User: How does a binder grip a site where exposed strands mix greasy side chains, an acidic group and backbone hydrogen-bonding partners? My target is riboflavin kinase from the Parcubacteria group.

Target: MSGEIQLSGIVIHGDGLGKTYGYPTANIDCVPPADLTDGIYAASIMLGNDRLRGLVIIGDRNRLHPGDKKVELHILNFTSDLYGKILSAELVQKIRPFMKFSTTLELIRQIEKDCREAEKILVK

Starting nanobody: EVQLVESGGGLVQAGESLRLSCAASGSILRFDTIGWYRQPPGKQREGVAAILSDGTIGYAESVKGRFAISKANAKNTVYLQMNSLRPEDTAVYYCKVRVSDDYYWGQGTQVTVSS

Predicted complex (target, then binder):
């Protein structure tokens, strides 16, 4: 009965801000289930036959036009361009809710913590 | 404001082919993403194939080489050619489009593949 939430869709271009911080993200063209709460999730990502570890970010980042949730993905230890590929992400565990940061440094430090936590959660 | 109507589903035997159509209520040139999703029995909806506005086409690995997505802009219609069908392809197939931050879905068409 209780299964992992799976998100699936084609990778589209994002805003590029994650790359600026050293944590590139891919936007996934999908609509998550309505009861999935915003936040940062540790996730197992399938790309073809490869199983990769990553973070999935669920949230509405457009304060002027609240609406559809955005789904972003950061794959740990991975640098290849994913544009145009269809991915599946299985959400394993919520790491934290979506947070606001006063400085870029605070954001980067939190992303580093998220990656470390995801590695602990996503046992090979 | 965008309406999508799928057609072409049905009951077929493994190894056979089907062609799905998705008719849009307006020009498909304005869509940022056009795609097909499916929901197998008891499973969550999964991406099958998509066309991006720059012409990039993506497929799920499970359907590569068997399925082909295409579109006819003059007919405002998107197609999914499904060859070499397998029982695991059994699902409700949905057409989906994205326009900016908005998503629109069709009501779906059932594809059932018997062994």
């Amino acid at each position: 009965m209780s299964g992992e939430i799976q998100l699936s869709g084609i990778v589209i271009h994002g805003d590029g801000l994650g790359k600026t911080y050293g944590y590139p993200t891919a936007n996934i063209d999908c609509v998550p289930p309505a009861d999935l709460t915003d936040g940062i999730y540790a996730a197992s990502i399938m790309l073809g036959n490869d199983r990769l570890r990553g973070l999935v970010i669920i949230g509405d980042r457009n304060r002027l036009h609240p609406g559809d949730k955005k789904v972003e993905l950061h794959i740990l230890n991975f640098t290849s361009d994913l544009y145009g590929k269809i991915l599946s992400a299985e959400l394993v565990q919520k790491i934290r809710p979506f947070m606001k940061f006063s400085t870029t440094l605070e954001l980067i430090r939190q992303i580093e913590k998220d990656c470390r936590e995801a590695e602990k959660i996503l046992v090979k | 404001e965008v309406q999508l109507v799928e057609s072409g589903g049905g009951l077929v035997q493994a190894g056979e082919s089907l062609r799905l159509s998705c008719a849009a209520s307006g020009s498909i040139l304005r869509f940022d993403t056009i795609g097909w999703y499916r929901q197998p029995p008891g499973k969550q909806r999964e991406g099958v194939a998509a066309i991006l506005s720059d012409g990039t086409i993506g497929y799920a690995e499970s359907v590569k080489g068997r399925f082909a997505i295409s579109k006819a802009n003059a007919k405002n219609t998107v197609y999914l050619q499904m060859n070499s069908l397998r029982p695991e392809d059994t699902a409700v197939y949905y057409c989906k489009v994205r326009v900016s931050d908005d998503y629109y879905w069709g009501q779906g068409t059932q594809v059932t593949v018997s062994s």

Expert: It has to cover nonpolar surface while satisfying the polar groups it buries. All structures and effects here are computed predictions, not measurements. Each design is compared with the parent, the best so far. Changes are always in the binder, which is numbered sequentially rather than by an antibody scheme.

User: With isoleucine in place of Arg98 and tyrosine in place of Asp101, would binding suffer?

Expert: Yes, a large loss is predicted. In the parent's CDR3, Arg98 forms a salt bridge with target Asp29, while Asp101 only grazes target Asp68. Losing the bridge may be responsible, but this design cannot be placed reliably.

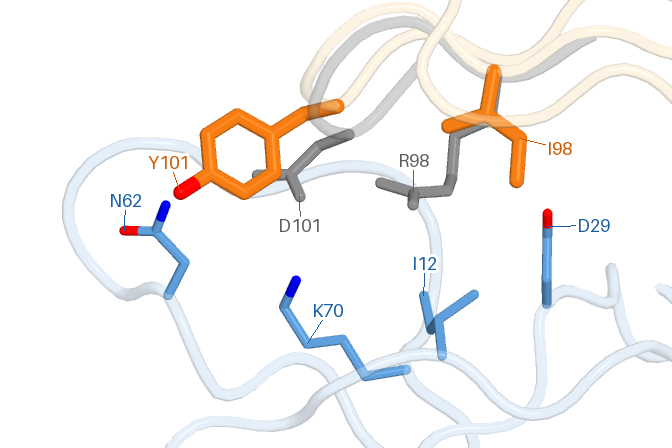
Ile98 and Tyr101 overlaid on the parent's pose near target Asp29 and Lys70, with old side chains gray, new ones orange and target residues blue. Throughout, dashed lines are the polar contacts of just the one model drawn; the text counts only contacts that most of the models share.

User: Do phenylalanine in place of Ala50 and threonine in place of Ile57 push affinity up or down?

Expert: Sharply down, by prediction. In CDR2, Ala50 rests against target Ile10, and Ile57 skims target Gly84. A phenyl ring may not fit where a methyl group sits, though the new pose is uncertain.

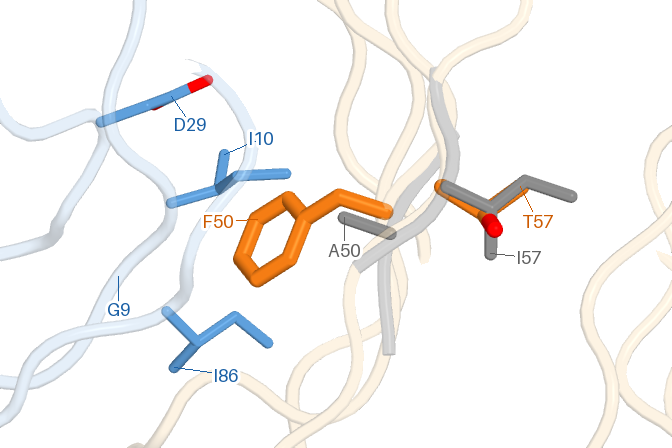
Phe50 and Thr57 with target Ile10 and Ile86.

User: What is expected from leucine in place of Arg98 and asparagine in place of Asp102?

Expert: Likely weaker binding than the parent's. Asn102 trades a repulsion with target Asp68 for a hydrogen bond to target His65. However, uncharged Leu98 hardly reaches target Asp29, and the lost salt bridge probably outweighs that gain.

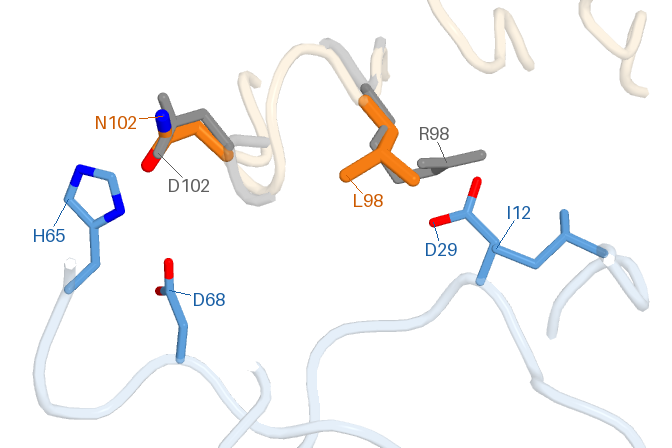
Leu98 and Asn102 with target Asp29, His65 and Asp68.

User: Are lysine in place of Asp32 and isoleucine in place of Leu52 worth it?

Expert: Probably, yes: a gain is predicted, and this becomes the parent. Position 32 in CDR1 makes no lasting contact either way. In CDR2, Leu52 lies against target Ile10, Ile12 and Tyr83; the equally nonpolar Ile52 keeps Ile10 and Tyr83. These contacts don't explain the gain.

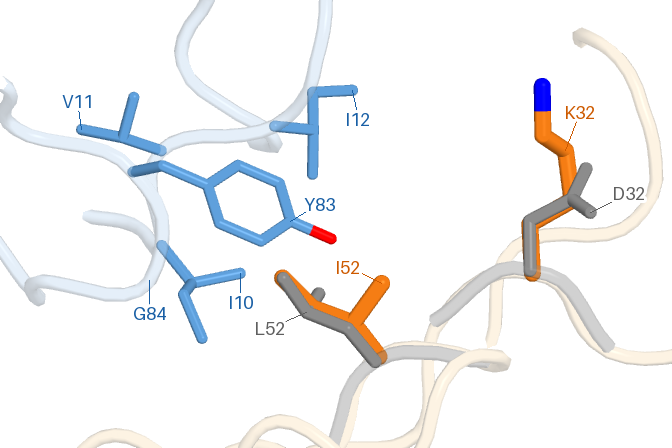
Ile52 and Lys32 with target Ile10, Ile12 and Tyr83.

User: Do arginine in place of Thr33 and isoleucine in place of Asp54 hurt binding?

Expert: Yes, predicted binding falls steeply. Thr33 in CDR1 hydrogen-bonds to target Asp29, and Asp54 in CDR2 to target Tyr83. Isoleucine's side chain cannot hydrogen-bond, and arginine may be too long despite its complementary charge. No dependable pose shows which matters.

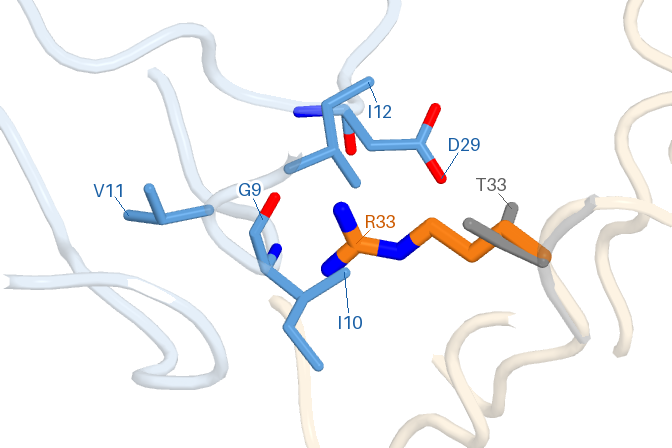
Arg33 overlaid on the parent's pose near target Ile10 and Asp29.

User: What would you expect from leucine in place of Asp54 and lysine in place of Arg98?

Expert: Expect much weaker binding, with an uncertain pose. Leucine cannot keep the hydrogen bond to target Tyr83. Lysine stays positive, but may not reproduce arginine's reach toward target Asp29.

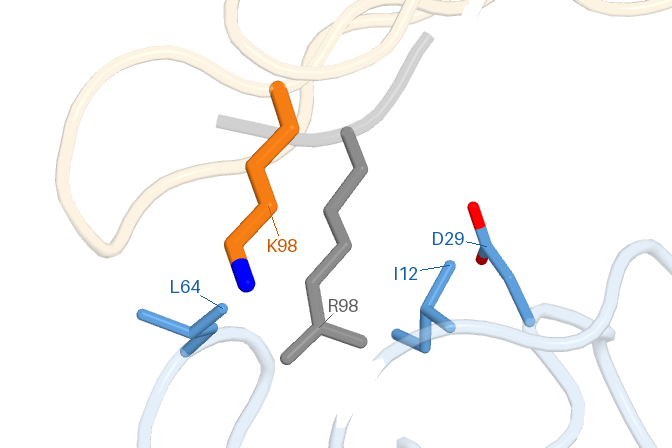
Lys98 with target Ile12, Asp29 and Leu64.

User: With phenylalanine in place of Ile52 and isoleucine in place of Tyr103, would binding suffer?

Expert: Yes, severely, as modelled. Phe52 retains target Ile10 and Tyr83 and adds Gly84. But Tyr103 in CDR3 hydrogen-bonds and packs along target Asp29 to Val31, whereas Ile103 merely brushes Asp29. Binder Thr33 also loses that aspartate, so a loosened hold there is a plausible cause.

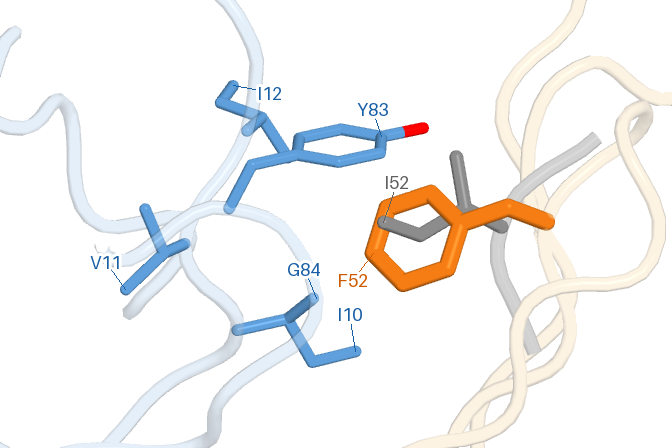
Phe52 with target Ile10, Tyr83 and Gly84.

User: Which way do alanine in place of Leu29 and histidine in place of Tyr103 move affinity?

Expert: Up, the prediction says, and both carry into the new parent. Binder position 29, in CDR1, has no persistent contact before or after. The smaller His103 ring stays against target Val31 but gives up tyrosine's hydrogen bonds, so the contacts leave the improvement unexplained.

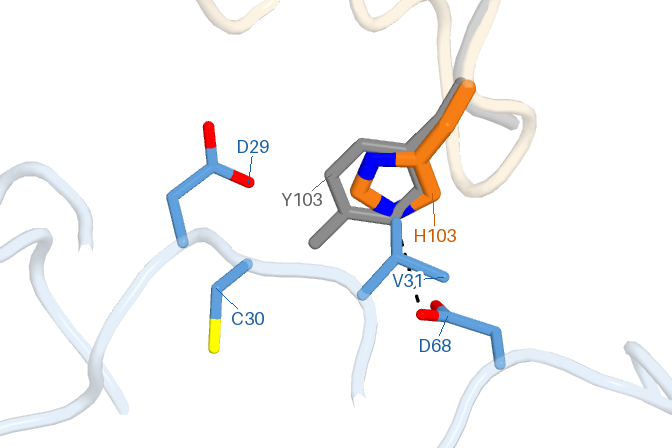
His103 with target Asp29, Cys30 and Val31.

User: Give the expected outcome of serine in place of both Thr33 and Lys96.

Expert: Binding is likely to be greatly impaired. Ser33 keeps the hydrogen bond to target Asp29 but, lacking threonine's methyl, loses the packing. Ser96 in CDR3 gives up lysine's salt bridge to the same aspartate. Either loss could matter.

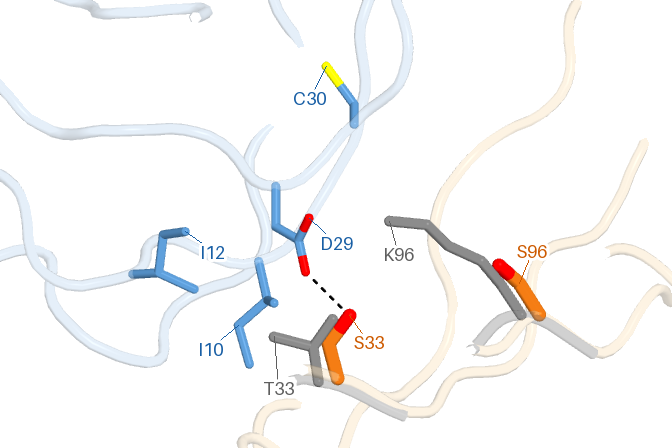
Ser33 and Ser96 with target Ile10 and Asp29.

User: I'm considering threonine in place of Tyr59 and glycine in place of Ser100. Worth it?

Expert: Not for binding; little change is expected, and the parent stays. Position 59 in CDR2 only grazes target Ile86 with either side chain, and position 100 in CDR3 has no steady partner.

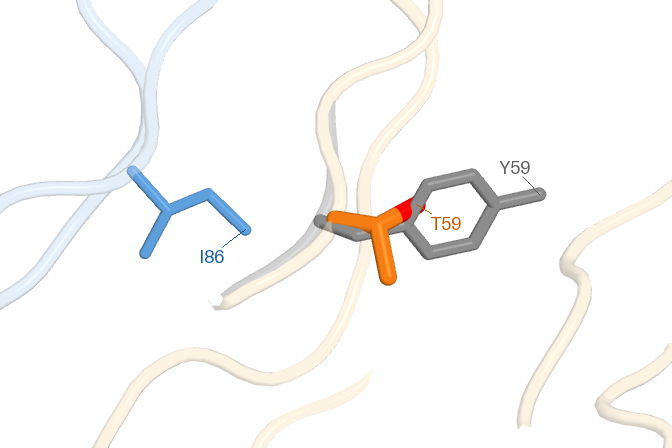
Thr59 with target Ile86.

User: Do proline in place of Ile52 and phenylalanine in place of Arg98 hurt?

Expert: Yes, the predicted damage is large. Pro52 leaves target Ile10, Ile12 and Tyr83 for Gly84. Phe98 leans on target Ile12 instead of pairing with Asp29, which binder Thr33 also releases. The new nonpolar contacts apparently cannot compensate.

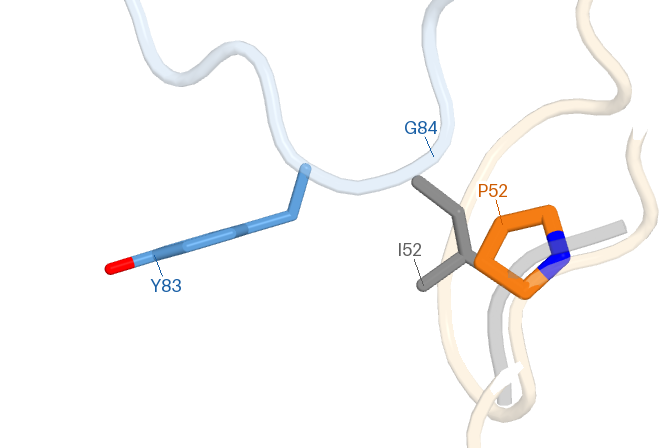
Pro52 near target Tyr83 and Gly84, with the parent overlaid on the new pose.

User: What would happen with aspartate in place of Thr33 and alanine in place of Gly58?

Expert: Expect far weaker binding. Asp33 puts a negative charge beside target Asp29, probably turning a hydrogen bond into repulsion. Ala58 in CDR2 packs against target Lys85 and Ile86, where glycine makes little contact, but framework Gln44 loses its hydrogen bonds to the target backbone.

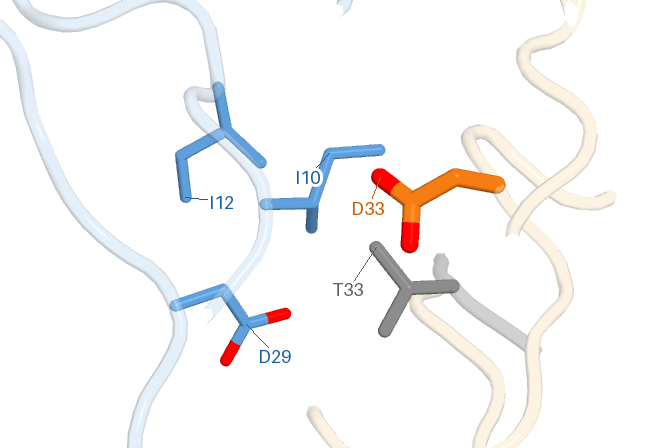
Asp33 with target Ile10, Ile12 and Asp29.

User: Would binding suffer with methionine in place of Thr33 and proline in place of Ile52?

Expert: Yes, a steep fall is predicted. Met33 lies against target Ile10 and abandons the hydrogen bond to Asp29. Pro52 meets target Tyr83 and Gly84 but loses Ile10 and Ile12. Polar and nonpolar fit both seem to worsen.

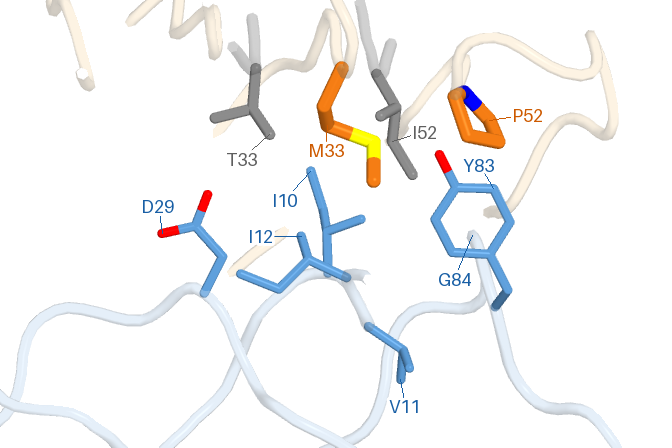
Met33 and Pro52 with target Ile10, Asp29 and Tyr83.

User: Does affinity rise or fall with aspartate in place of Gly58 and serine in place of Arg98?

Expert: It is predicted to fall. The binder shifts, with Asp58 touching target Lys85 and hydrogen-bonding to the Ile86 backbone. Short Ser98 finds no partner, and binder Thr33 also loses target Asp29, which may cost more than the new contacts return.

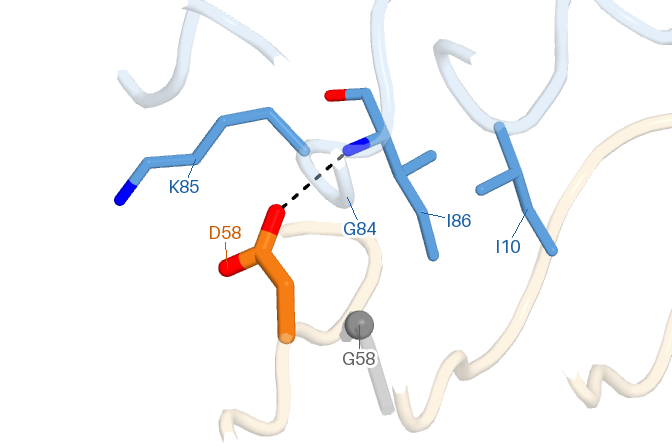
Asp58 with target Lys85 and Ile86.

User: How should histidine in place of Thr33 and isoleucine in place of Gly58 compare with the parent?

Expert: Likely far worse, with no trustworthy pose. Both add bulk where the parent is compact, at position 33 against target Asp29 and at 58 near target Ile10, Gly84 and Ile86. Crowding is a reasonable guess.

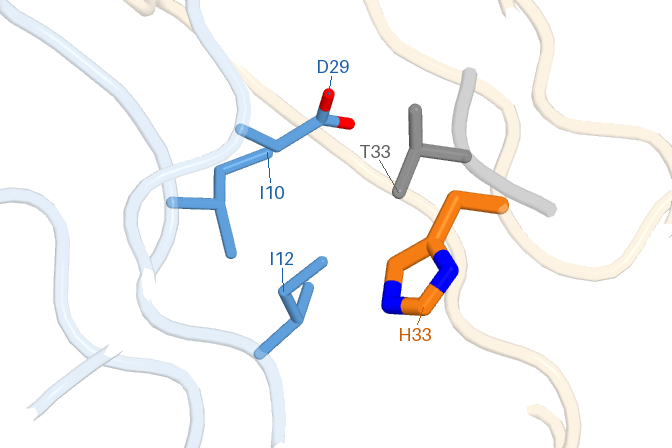
His33 with target Ile10, Ile12 and Asp29.

User: Are leucine in place of Ile52 and tyrosine in place of His103 worthwhile?

Expert: Probably not; binding is predicted to drop sharply. These restored starting residues keep the same partners: target Ile10, Ile12 and Tyr83 for Leu52, and target Val31 for Tyr103. Framework Tyr37 loses a hydrogen bond to the backbone of target Ser8, which hardly explains so large a drop. Exact shape may matter at one or both positions.

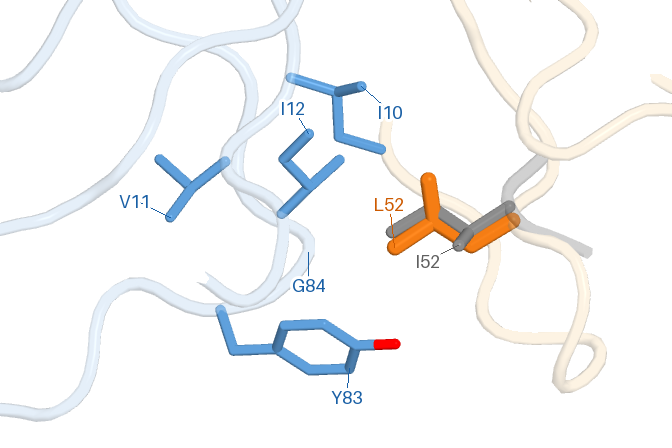
Leu52 with target Ile10, Ile12 and Tyr83.

User: Do glutamate in place of Ile52 and tyrosine in place of Asp101 harm binding?

Expert: Yes, a heavy loss is computed, and the pose is unresolved. Tyr101 would remove a like-charge encounter with target Asp68, but Glu52 would bring a charge to target Ile10, Ile12 and Tyr83, where shedding its water is probably costly.

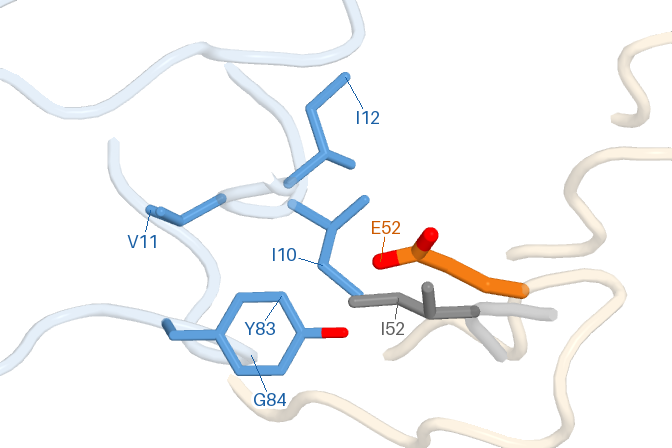
Glu52 with target Ile10, Ile12 and Tyr83.

User: What do you expect from valine in place of Tyr59 and asparagine in place of Asp101?

Expert: Expect roughly unchanged binding, so the parent stands. Val59 skims target Ile86 just as tyrosine does. Asn101 removes the repulsion with target Asp68 but also most of the packing; these effects may cancel, or both be small.

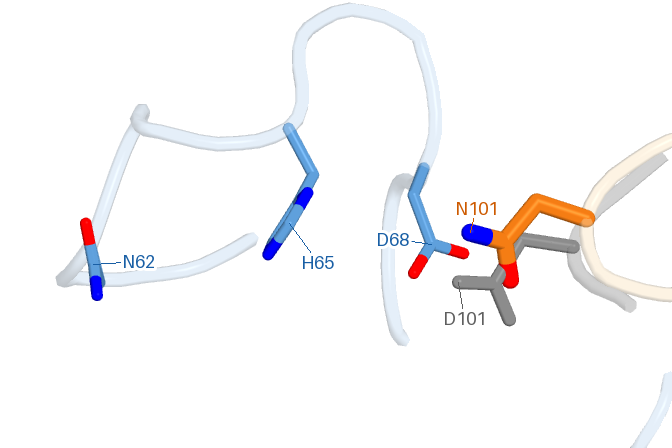
Asn101 with target Asn62, His65 and Asp68.

User: Which design is best overall, and what does this target want?

Expert: The best carries Ala29, Lys32, Ile52 and His103. It is predicted to bind far better than the start, with a confidently modelled interface.

Its sequence: EVQLVESGGGLVQAGESLRLSCAASGSIARFKTIGWYRQPPGKQREGVAAIISDGTIGYAESVKGRFAISKANAKNTVYLQMNSLRPEDTAVYYCKVRVSDDHYWGQGTQVTVSS

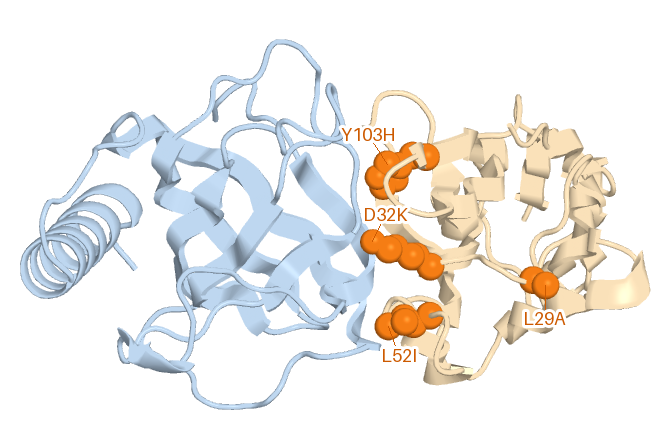
The whole final complex, with the target pale blue, the binder pale orange and side chains that differ from the start as orange spheres.

The predictions favor surrounding target Asp29 with a small hydrogen-bond donor, Thr33, and two positive side chains, Lys96 and Arg98. Over target Ile10, Ile12 and Tyr83, they favor small Ala50 and nonpolar Ile52, with Asp54 hydrogen-bonding to the tyrosine. Binder His103 covers target Val31, while framework Tyr37 and Gln44 hold the target backbone.

Changes come in pairs, so individual roles remain inferences. Binder positions 59 and 100 look tolerant. The predictions argue against bulk at 33 or 50, negative charge at 33 or 52, proline at 52, nonpolar residues at 54, and giving up either salt bridge to target Asp29.